The target is the lactose/cellobiose-specific IIA component of a Bacillota PTS system: MEGMEEISFKIIAAVGEAKSLIMSAIGLANEKRFAEAKEQLAEAKEKFVVAHNAHFEMIQKEASGEQVELGLLLVHAEDQLMTTSLLHDMAGKMVEMYEKMYELHDEKGA

The starting design is an 81-residue minibinder: SFLKDDLKEYVEKLEGMSPEEIKKADEETASDLQDIVDEAEGAGEEDSEMFRLVKSALRVAKKGKLTAKQLKYVLRDFVNS

Predicted structure:
Amino acid sequence: MEGMEEISFKIIAAVGEAKSLIMSAIGLANEKRFAEAKEQLAEAKEKFVVAHNAHFEMIQKEASGEQVELGLLLVHAEDQLMTTSLLHDMAGKMVEMYEKMYELHDEKGA
Amino acid sequence: SFLKDDLKEYVEKLEGMSPEEIKKADEETASDLQDIVDEAEGAGEEDSEMFRLVKSALRVAKKGKLTAKQLKYVLRDFVNS
């Protein structure tokens, strides 16, 4: 079982990578690159699986009686996981909005 | 602070790397972090939360459990806040 520092860094890194992919996806949708945007959102979702698995390892270590040595690091990891998960959901809606917006624009001005 | 500026520079270096370069940098993460820790100690910055973060990252890197790509994302989050 990995130490709490390793688990916390796994969460923070996976979430940070997901955030980067999410922001890129929004930019791609703004450029009409919808398939690429959706692929990046899917890749970001895979990073959340990594973060959730690492979070589960942390819960198992606490249940076994191991002390949490990096309280501020862990709090930061949890805050980033939650806020980025919301960002991912919102980015999905933004990609859909760009798709509909350009679809309507193309129909009107064709 | 001196440490925050050092970390910003390090993050910029990592962000400038290609996928192949950052993979090679995995071998250097522990050494790079040790240098940063040594410089921060020489500057008297051992009491900062950022120093504790770098020390924590160094411990994980020495175990071979922290990639340069992971370190980039971790540090970027803290140096830009």
């Amino acid at each position: 079982m990995e130490g709490m520092e390793e688990i916390s860094f796994k969460i923070i890194a996976a979430v940070g990578e997901a955030k980067s992919l999410i922001m890129s996806a929004i930019g791609l949708a703004n450029e009409k690159r919808f398939a690429e945007a959706k692929e990046q959102l899917a890749e970001a979702k895979e990073k959340f699986v990594v973060a959730h698995n690492a979070h589960f390892e942390m819960i198992q270590k606490e249940a076994s009686g191991e002390q949490v040595e990096l309280g501020l690091l862990l709090v930061h990891a949890e805050d980033q996981l939650m806020t980025t998960s919301l960002l991912h959901d919102m980015a999905g809606k933004m990609v859909e909005m760009y798709e509909k917006m350009y679809e309507l624009h193309d129909e009107k001005g064709a | 602070s001196f440490l925050k500026d050092d970390l910003k520079e390090y993050v910029e270096k990592l962000e400038g790397m290609s996928p192949e370069e950052i993979k090679k940098a995995d071998e250097e993460t522990a050494s790079d972090l040790q240098d940063i820790v040594d410089e921060a100690e020489g500057a008297g910055e051992e009491d900062s939360e950022m120093f504790r973060l770098v020390k924590s990252a160094l411990r994980v890197a020495k175990k071979g459990k922290l990639t340069a790509k992971q370190l980039k994302y971790v540090l970027r989050d803290f140096v830009n806040s």

The site is helical, with the target's nonpolar F9, I12, A13 and L73 lying near G16 and H76, bordered by acidic E5, E6 and E17. The binder meets it mainly with helices 3 and 4. All structures and outcomes here come from computed predictions, not from measured structures or affinities. Each variant is compared with the template, the best design so far.

## Position 12

What does the charge reversal E12->K do? Computed binding is essentially unchanged, and the template stays. This position in binder helix 1 makes no lasting contact with the target, whichever charge it carries.

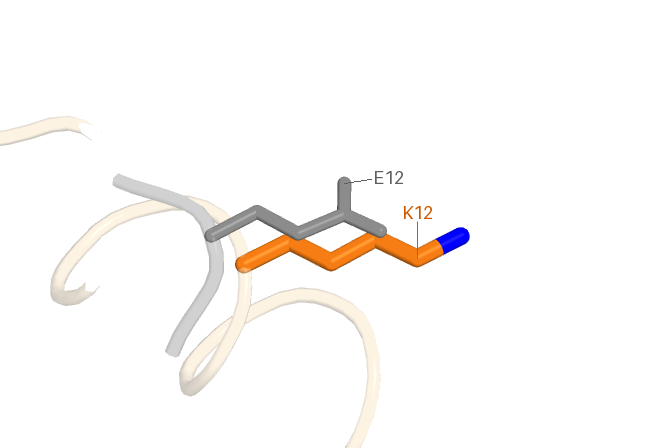
E12->K, with the old side chain gray and the new one orange; target residues, blue in close-ups, are too distant to appear. Here and below, any dashes link polar atoms that lie close in one sampled model; the discussion ignores those that don't recur across predictions.

## Position 66

How does L66->F fare in the loop before binder helix 4? It is predicted to stabilize the complex and joins the template. Leucine only grazes target F9, whereas phenylalanine rests against it, plausibly burying more nonpolar surface. Binder D77 also gains contact with target I12.

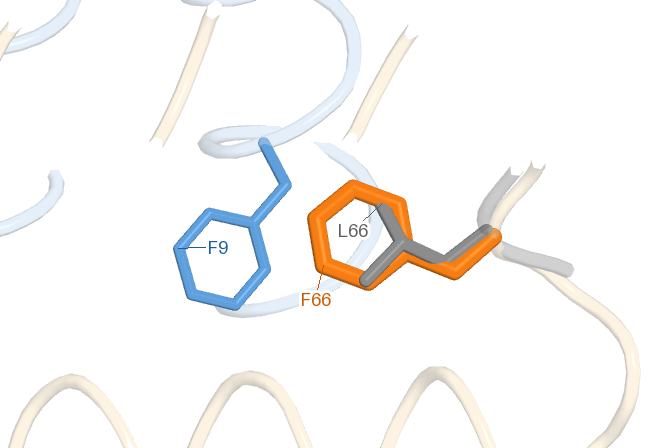
L66->F beside target F9.

## Position 78

What follows from F78->Q in helix 4? Computed binding goes down, so F78 stays. Its ring lies against target I12, L73 and H76, while glutamine just brushes H76. A polar amide seems a poor substitute on this largely hydrophobic patch.

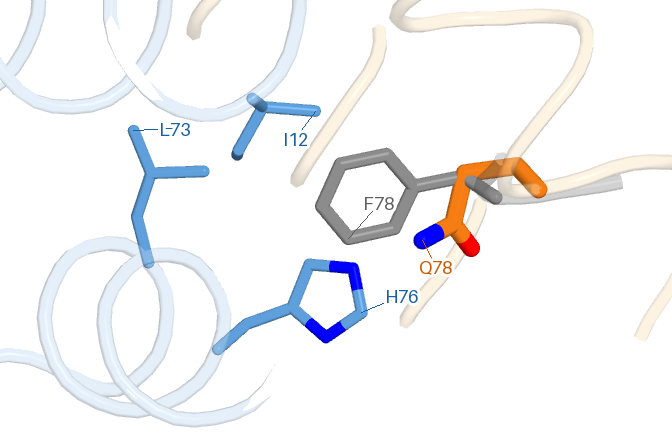
F78->Q with target I12, L73 and H76.

## Positions 66 and 73

What if F66->W is paired with Y73->Q? The pair is predicted to destabilize the complex greatly and is dropped. In the template, binder F66 meets target F9, and Y73 covers target A13, G16 and E17. The variant cannot be placed reliably, so contacts cannot show which edit is responsible.

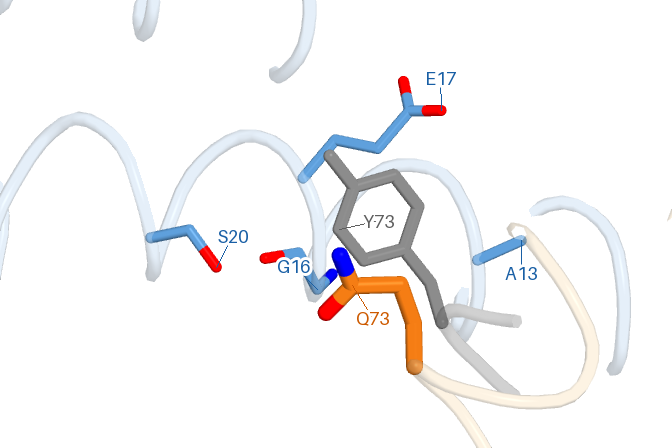
Y73->Q with target A13, G16, E17 and S20.

## Positions 53 and 70

How do L53->W in helix 3 and Q70->E in helix 4 do together? They are predicted to improve binding, and both carry forward. Binder residue 53 trades target F9 for L73 and H76, while residue 70 stays against target A13. Binder S56 gains packing with target E5, though binder R76 loses hydrogen bonds to the target's G16 backbone and S20. Tryptophan's reach may help, as may an acid near target K10, but neither edit is tested alone.

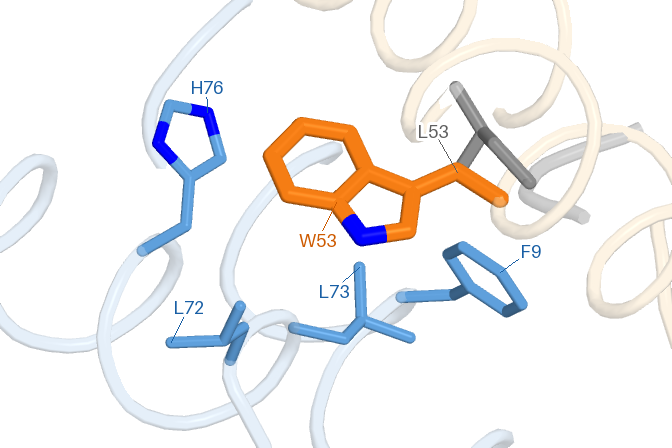
L53->W with target F9, L72, L73 and H76.

## Positions 63 and 66

What happens when K63->E in helix 3 accompanies the reversion F66->L? Computed binding goes up, making this the template. Binder residue 63 gives up its salt bridge to target E6, but binder K65 forms one instead and adds a backbone hydrogen bond to target K10. Binder E70 now touches K10 too, and L66 keeps the contact with target F9. The rearranged charges may explain the gain, though the edits' effects cannot be separated.

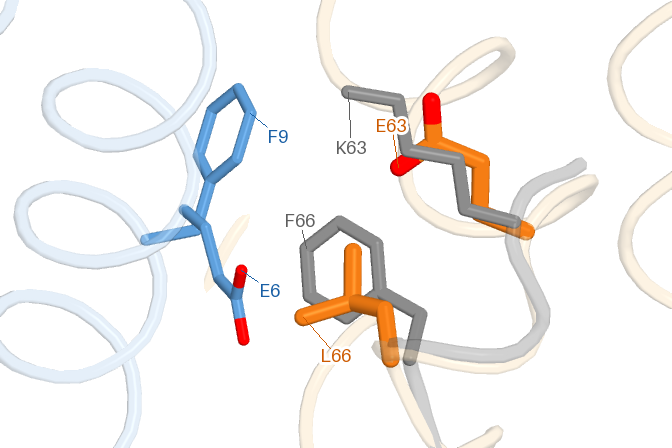
K63->E and F66->L with target E6 and F9.

## Positions 53 and 73

Where do W53->L and Y73->H lead? Computed binding falls steeply, and neither is kept. Leucine leaves target L72, L73 and H76 for F9, while histidine retains target G16 and E17 but misses A13. Binder E70 also loses its packing with target K10. Both side chains shrink, so reduced coverage is a plausible cause.

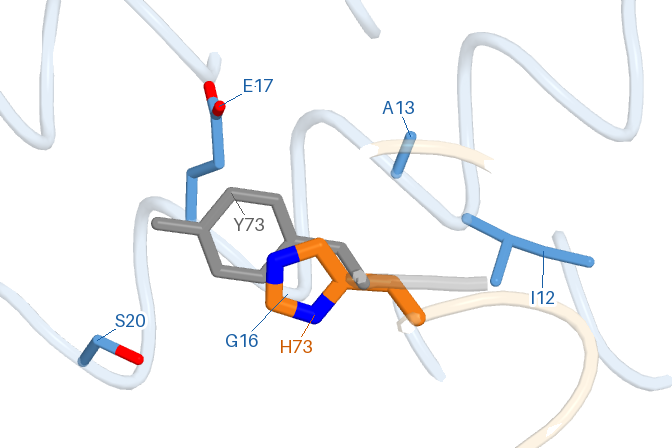
Y73->H with target I12, A13, G16, E17 and S20.

## Positions 34 and 53

What about Q34->E with W53->I? Predicted binding holds about level, leaving the template in place. Residue 34, in binder helix 2, has no persistent target contact either way. Isoleucine shifts to target F9, as leucine does, while binder F78 moves from F9 to target I12 and H76. Tryptophan thus appears replaceable, which points toward Y73->H as the previous variant's main problem.

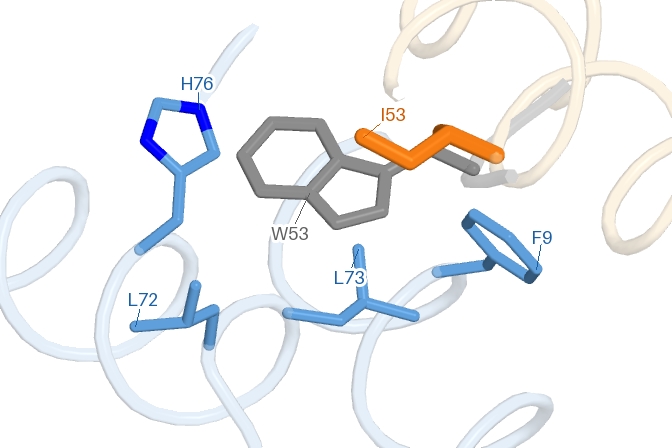
W53->I with target F9, L72, L73 and H76.

## Positions 49 and 73

How does the complex respond to E49->V in helix 3 plus Y73->N? The variant is predicted to impair binding severely and is set aside. Binder residue 49 loses a faint touch on target L72, and asparagine reaches target A13 and G16 but not E17. Binder R76 also loses its hydrogen bond to the target's G16 backbone. Glycine and alanine leave a shallow surface that a broad ring probably covers better than a small amide.

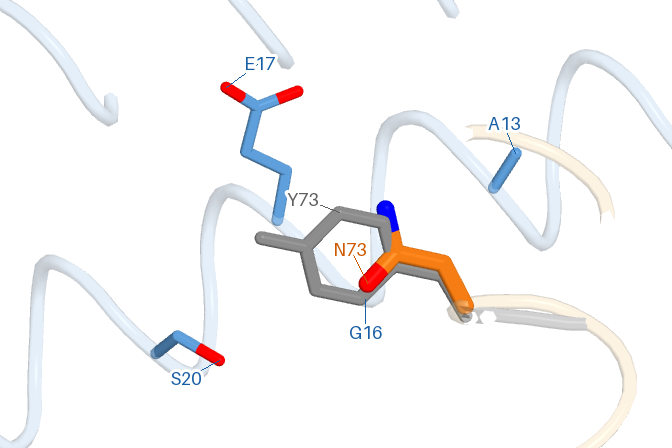
Y73->N with target A13, G16, E17 and S20.

## Positions 49 and 73 again

And what of E49->D with Y73->M? Computed binding drops sharply, so the template stands. Aspartate still skims target L72, and methionine meets target A13, G16 and E17 just as tyrosine does. The contacts do not explain the loss, although a flexible chain may fit less snugly than a flat ring.

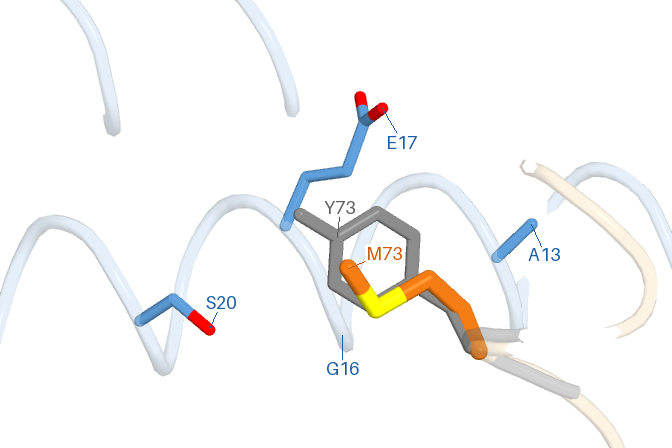
Y73->M with target A13, G16, E17 and S20.

## Position 77

What is the effect of D77->Y in helix 4? It is predicted to destabilize the complex and is not adopted. Tyrosine preserves contact with target I12 and the hydrogen bond to H76, and also reaches target Q80. However, binder S81 loses its own hydrogen bond to H76, and binder K69 comes near the like-charged target K47. These side effects may outweigh the added contact.

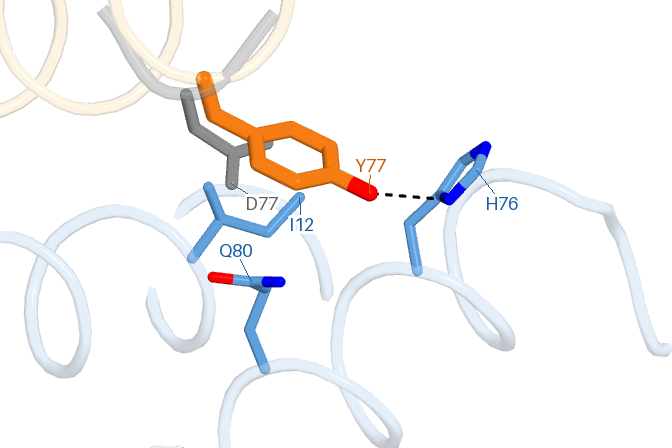
D77->Y with target I12, H76 and Q80.

## Positions 60 and 70

What comes of V60->L in helix 3 alongside E70->W? Computed binding goes far down, and both are discarded. Leucine touches target E6 and F9, as valine does. Tryptophan lies against target K10 and A13 but cannot make glutamate's salt bridge, and binder K65 loses its backbone hydrogen bond to K10. Losing these polar links is a likely cause, though leucine may contribute.

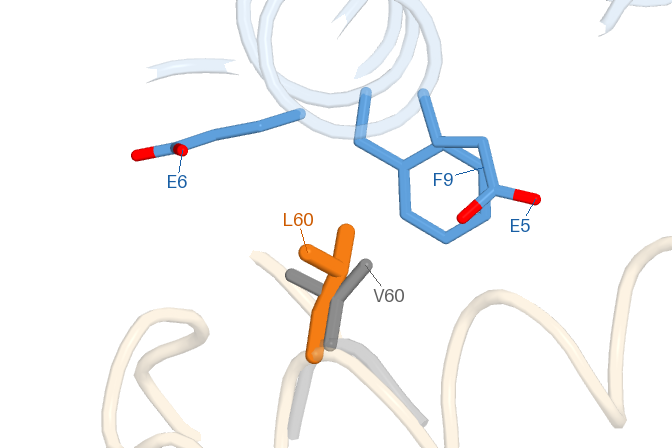
V60->L with target E5, E6 and F9.

## Positions 70 and 77

How do E70->D and D77->T compare with the template? They are predicted to impair binding heavily and go no further. Aspartate keeps the charge but loses target K10, presumably because it is too short. Threonine touches target I12 and Q80 but gives up H76. Binder K65 and R76 lose their hydrogen bonds to the target as well, so the damage may have several sources.

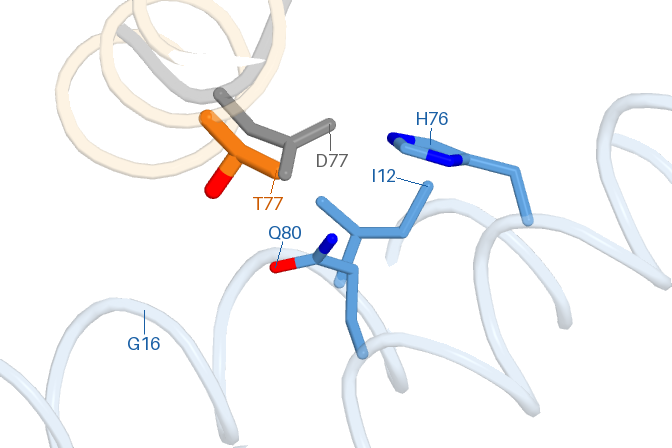
D77->T with target I12, G16, H76 and Q80.

## Position 70

What does E70->M do alone? Computed binding goes down, and glutamate remains. Methionine still sits against target K10 and A13, but the salt bridge disappears, along with the hydrogen bonds from binder K65 and R76. This single edit suggests that the position needs charge as well as reach.

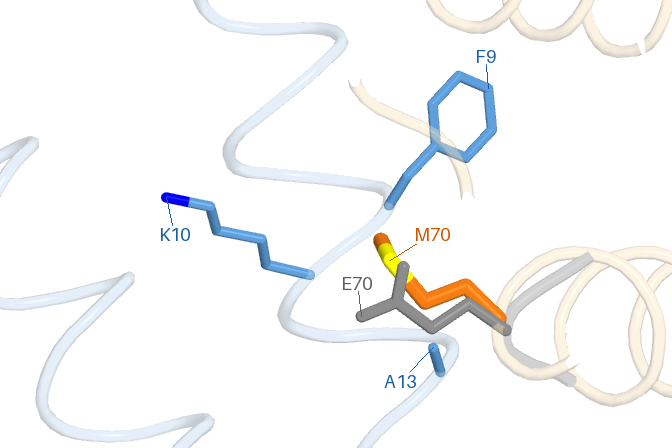
E70->M with target F9, K10 and A13.

## Positions 73 and 77

How do the conservative edits Y73->F and D77->E turn out? Together they are predicted to destabilize the complex, so neither enters the template. Phenylalanine keeps target A13, G16 and E17. Glutamate keeps target I12 and H76, adding a salt bridge to target K19 and a hydrogen bond to Q80. These contacts leave the decline unexplained; the missing hydroxyl or the more flexible acid could be responsible.

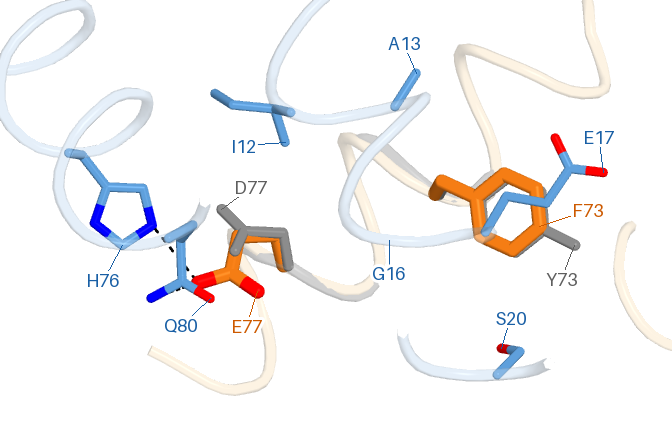
Y73->F and D77->E with target I12, A13, G16, E17, S20, H76 and Q80.

## Positions 60 and 70 again

What results from V60->Y combined with E70->L? A large fall in computed binding rules the pair out. No dependable arrangement emerges, so the new contacts are unknown. Tyrosine may crowd the space valine fills at target E6 and F9, and leucine has no charge to pair with target K10.

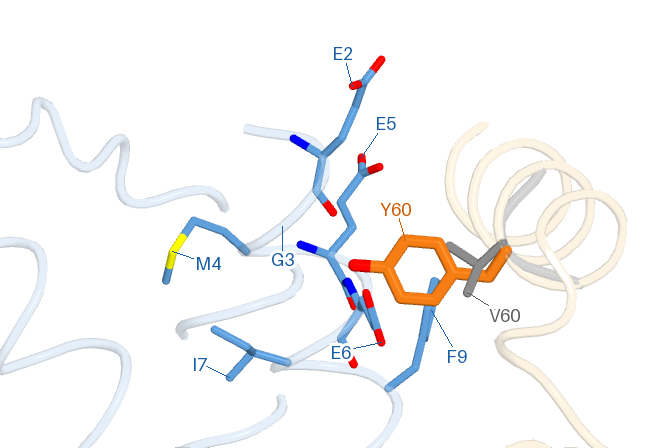
V60->Y, overlaid on the template's pose, with nearby target residues including E5, E6 and F9.

## Positions 70 and 76

What do E70->Y and R76->Y bring to helix 4? They are predicted to destabilize the complex severely, and the template is retained. The variant's position on the target is too uncertain to read contacts from. The edits remove the acid that pairs with target K10 and the arginine that hydrogen-bonds to target G16 and S20, and either loss could matter.

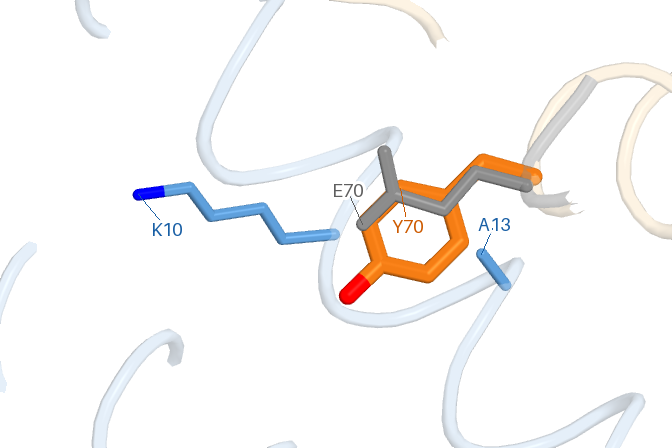
E70->Y with target K10 and A13.

## The resulting design

The best design carries L53->W, K63->E and Q70->E, with a confidently modelled interface and computed binding far above the start: SFLKDDLKEYVEKLEGMSPEEIKKADEETASDLQDIVDEAEGAGEEDSEMFRWVKSALRVAKEGKLTAKELKYVLRDFVNS

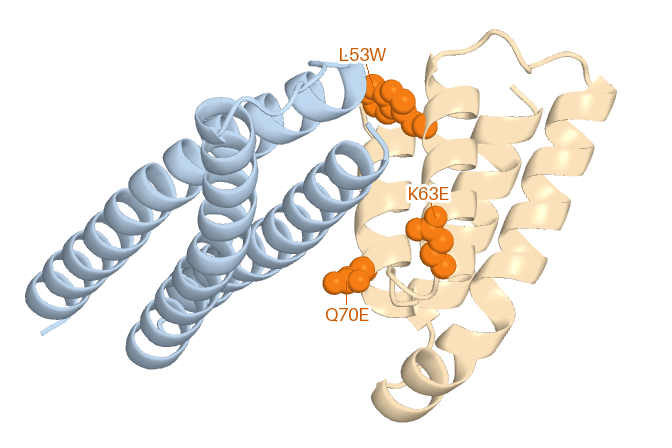
The whole final complex, with the target pale blue, the binder pale orange and the side chains that differ from the start as orange spheres.

What, then, does this target want from a binder? The predictions favor a nonpolar center, with binder A57, V60, L66, V74 and F78 gathered around target F9. Binder W53 extends it to target L72, L73 and H76, although isoleucine appears about as suitable. Over target A13, G16 and E17 they favor binder Y73: every variant replacing it has lower computed binding, though each carries a second edit.

Around that center, they favor complementary charges, with binder R59, K65 and K69 facing target E5, E6 and E17, and a full-length glutamate at binder position 70 reaching target K10. Binder R76 supplies hydrogen bonds to target G16 and S20, and binder D77 and S81 to target H76. The predictions argue against a polar amide at binder position 78, an uncharged residue at 70 and a bulky ring at 77, and, less certainly, against shortening 70 or enlarging 60.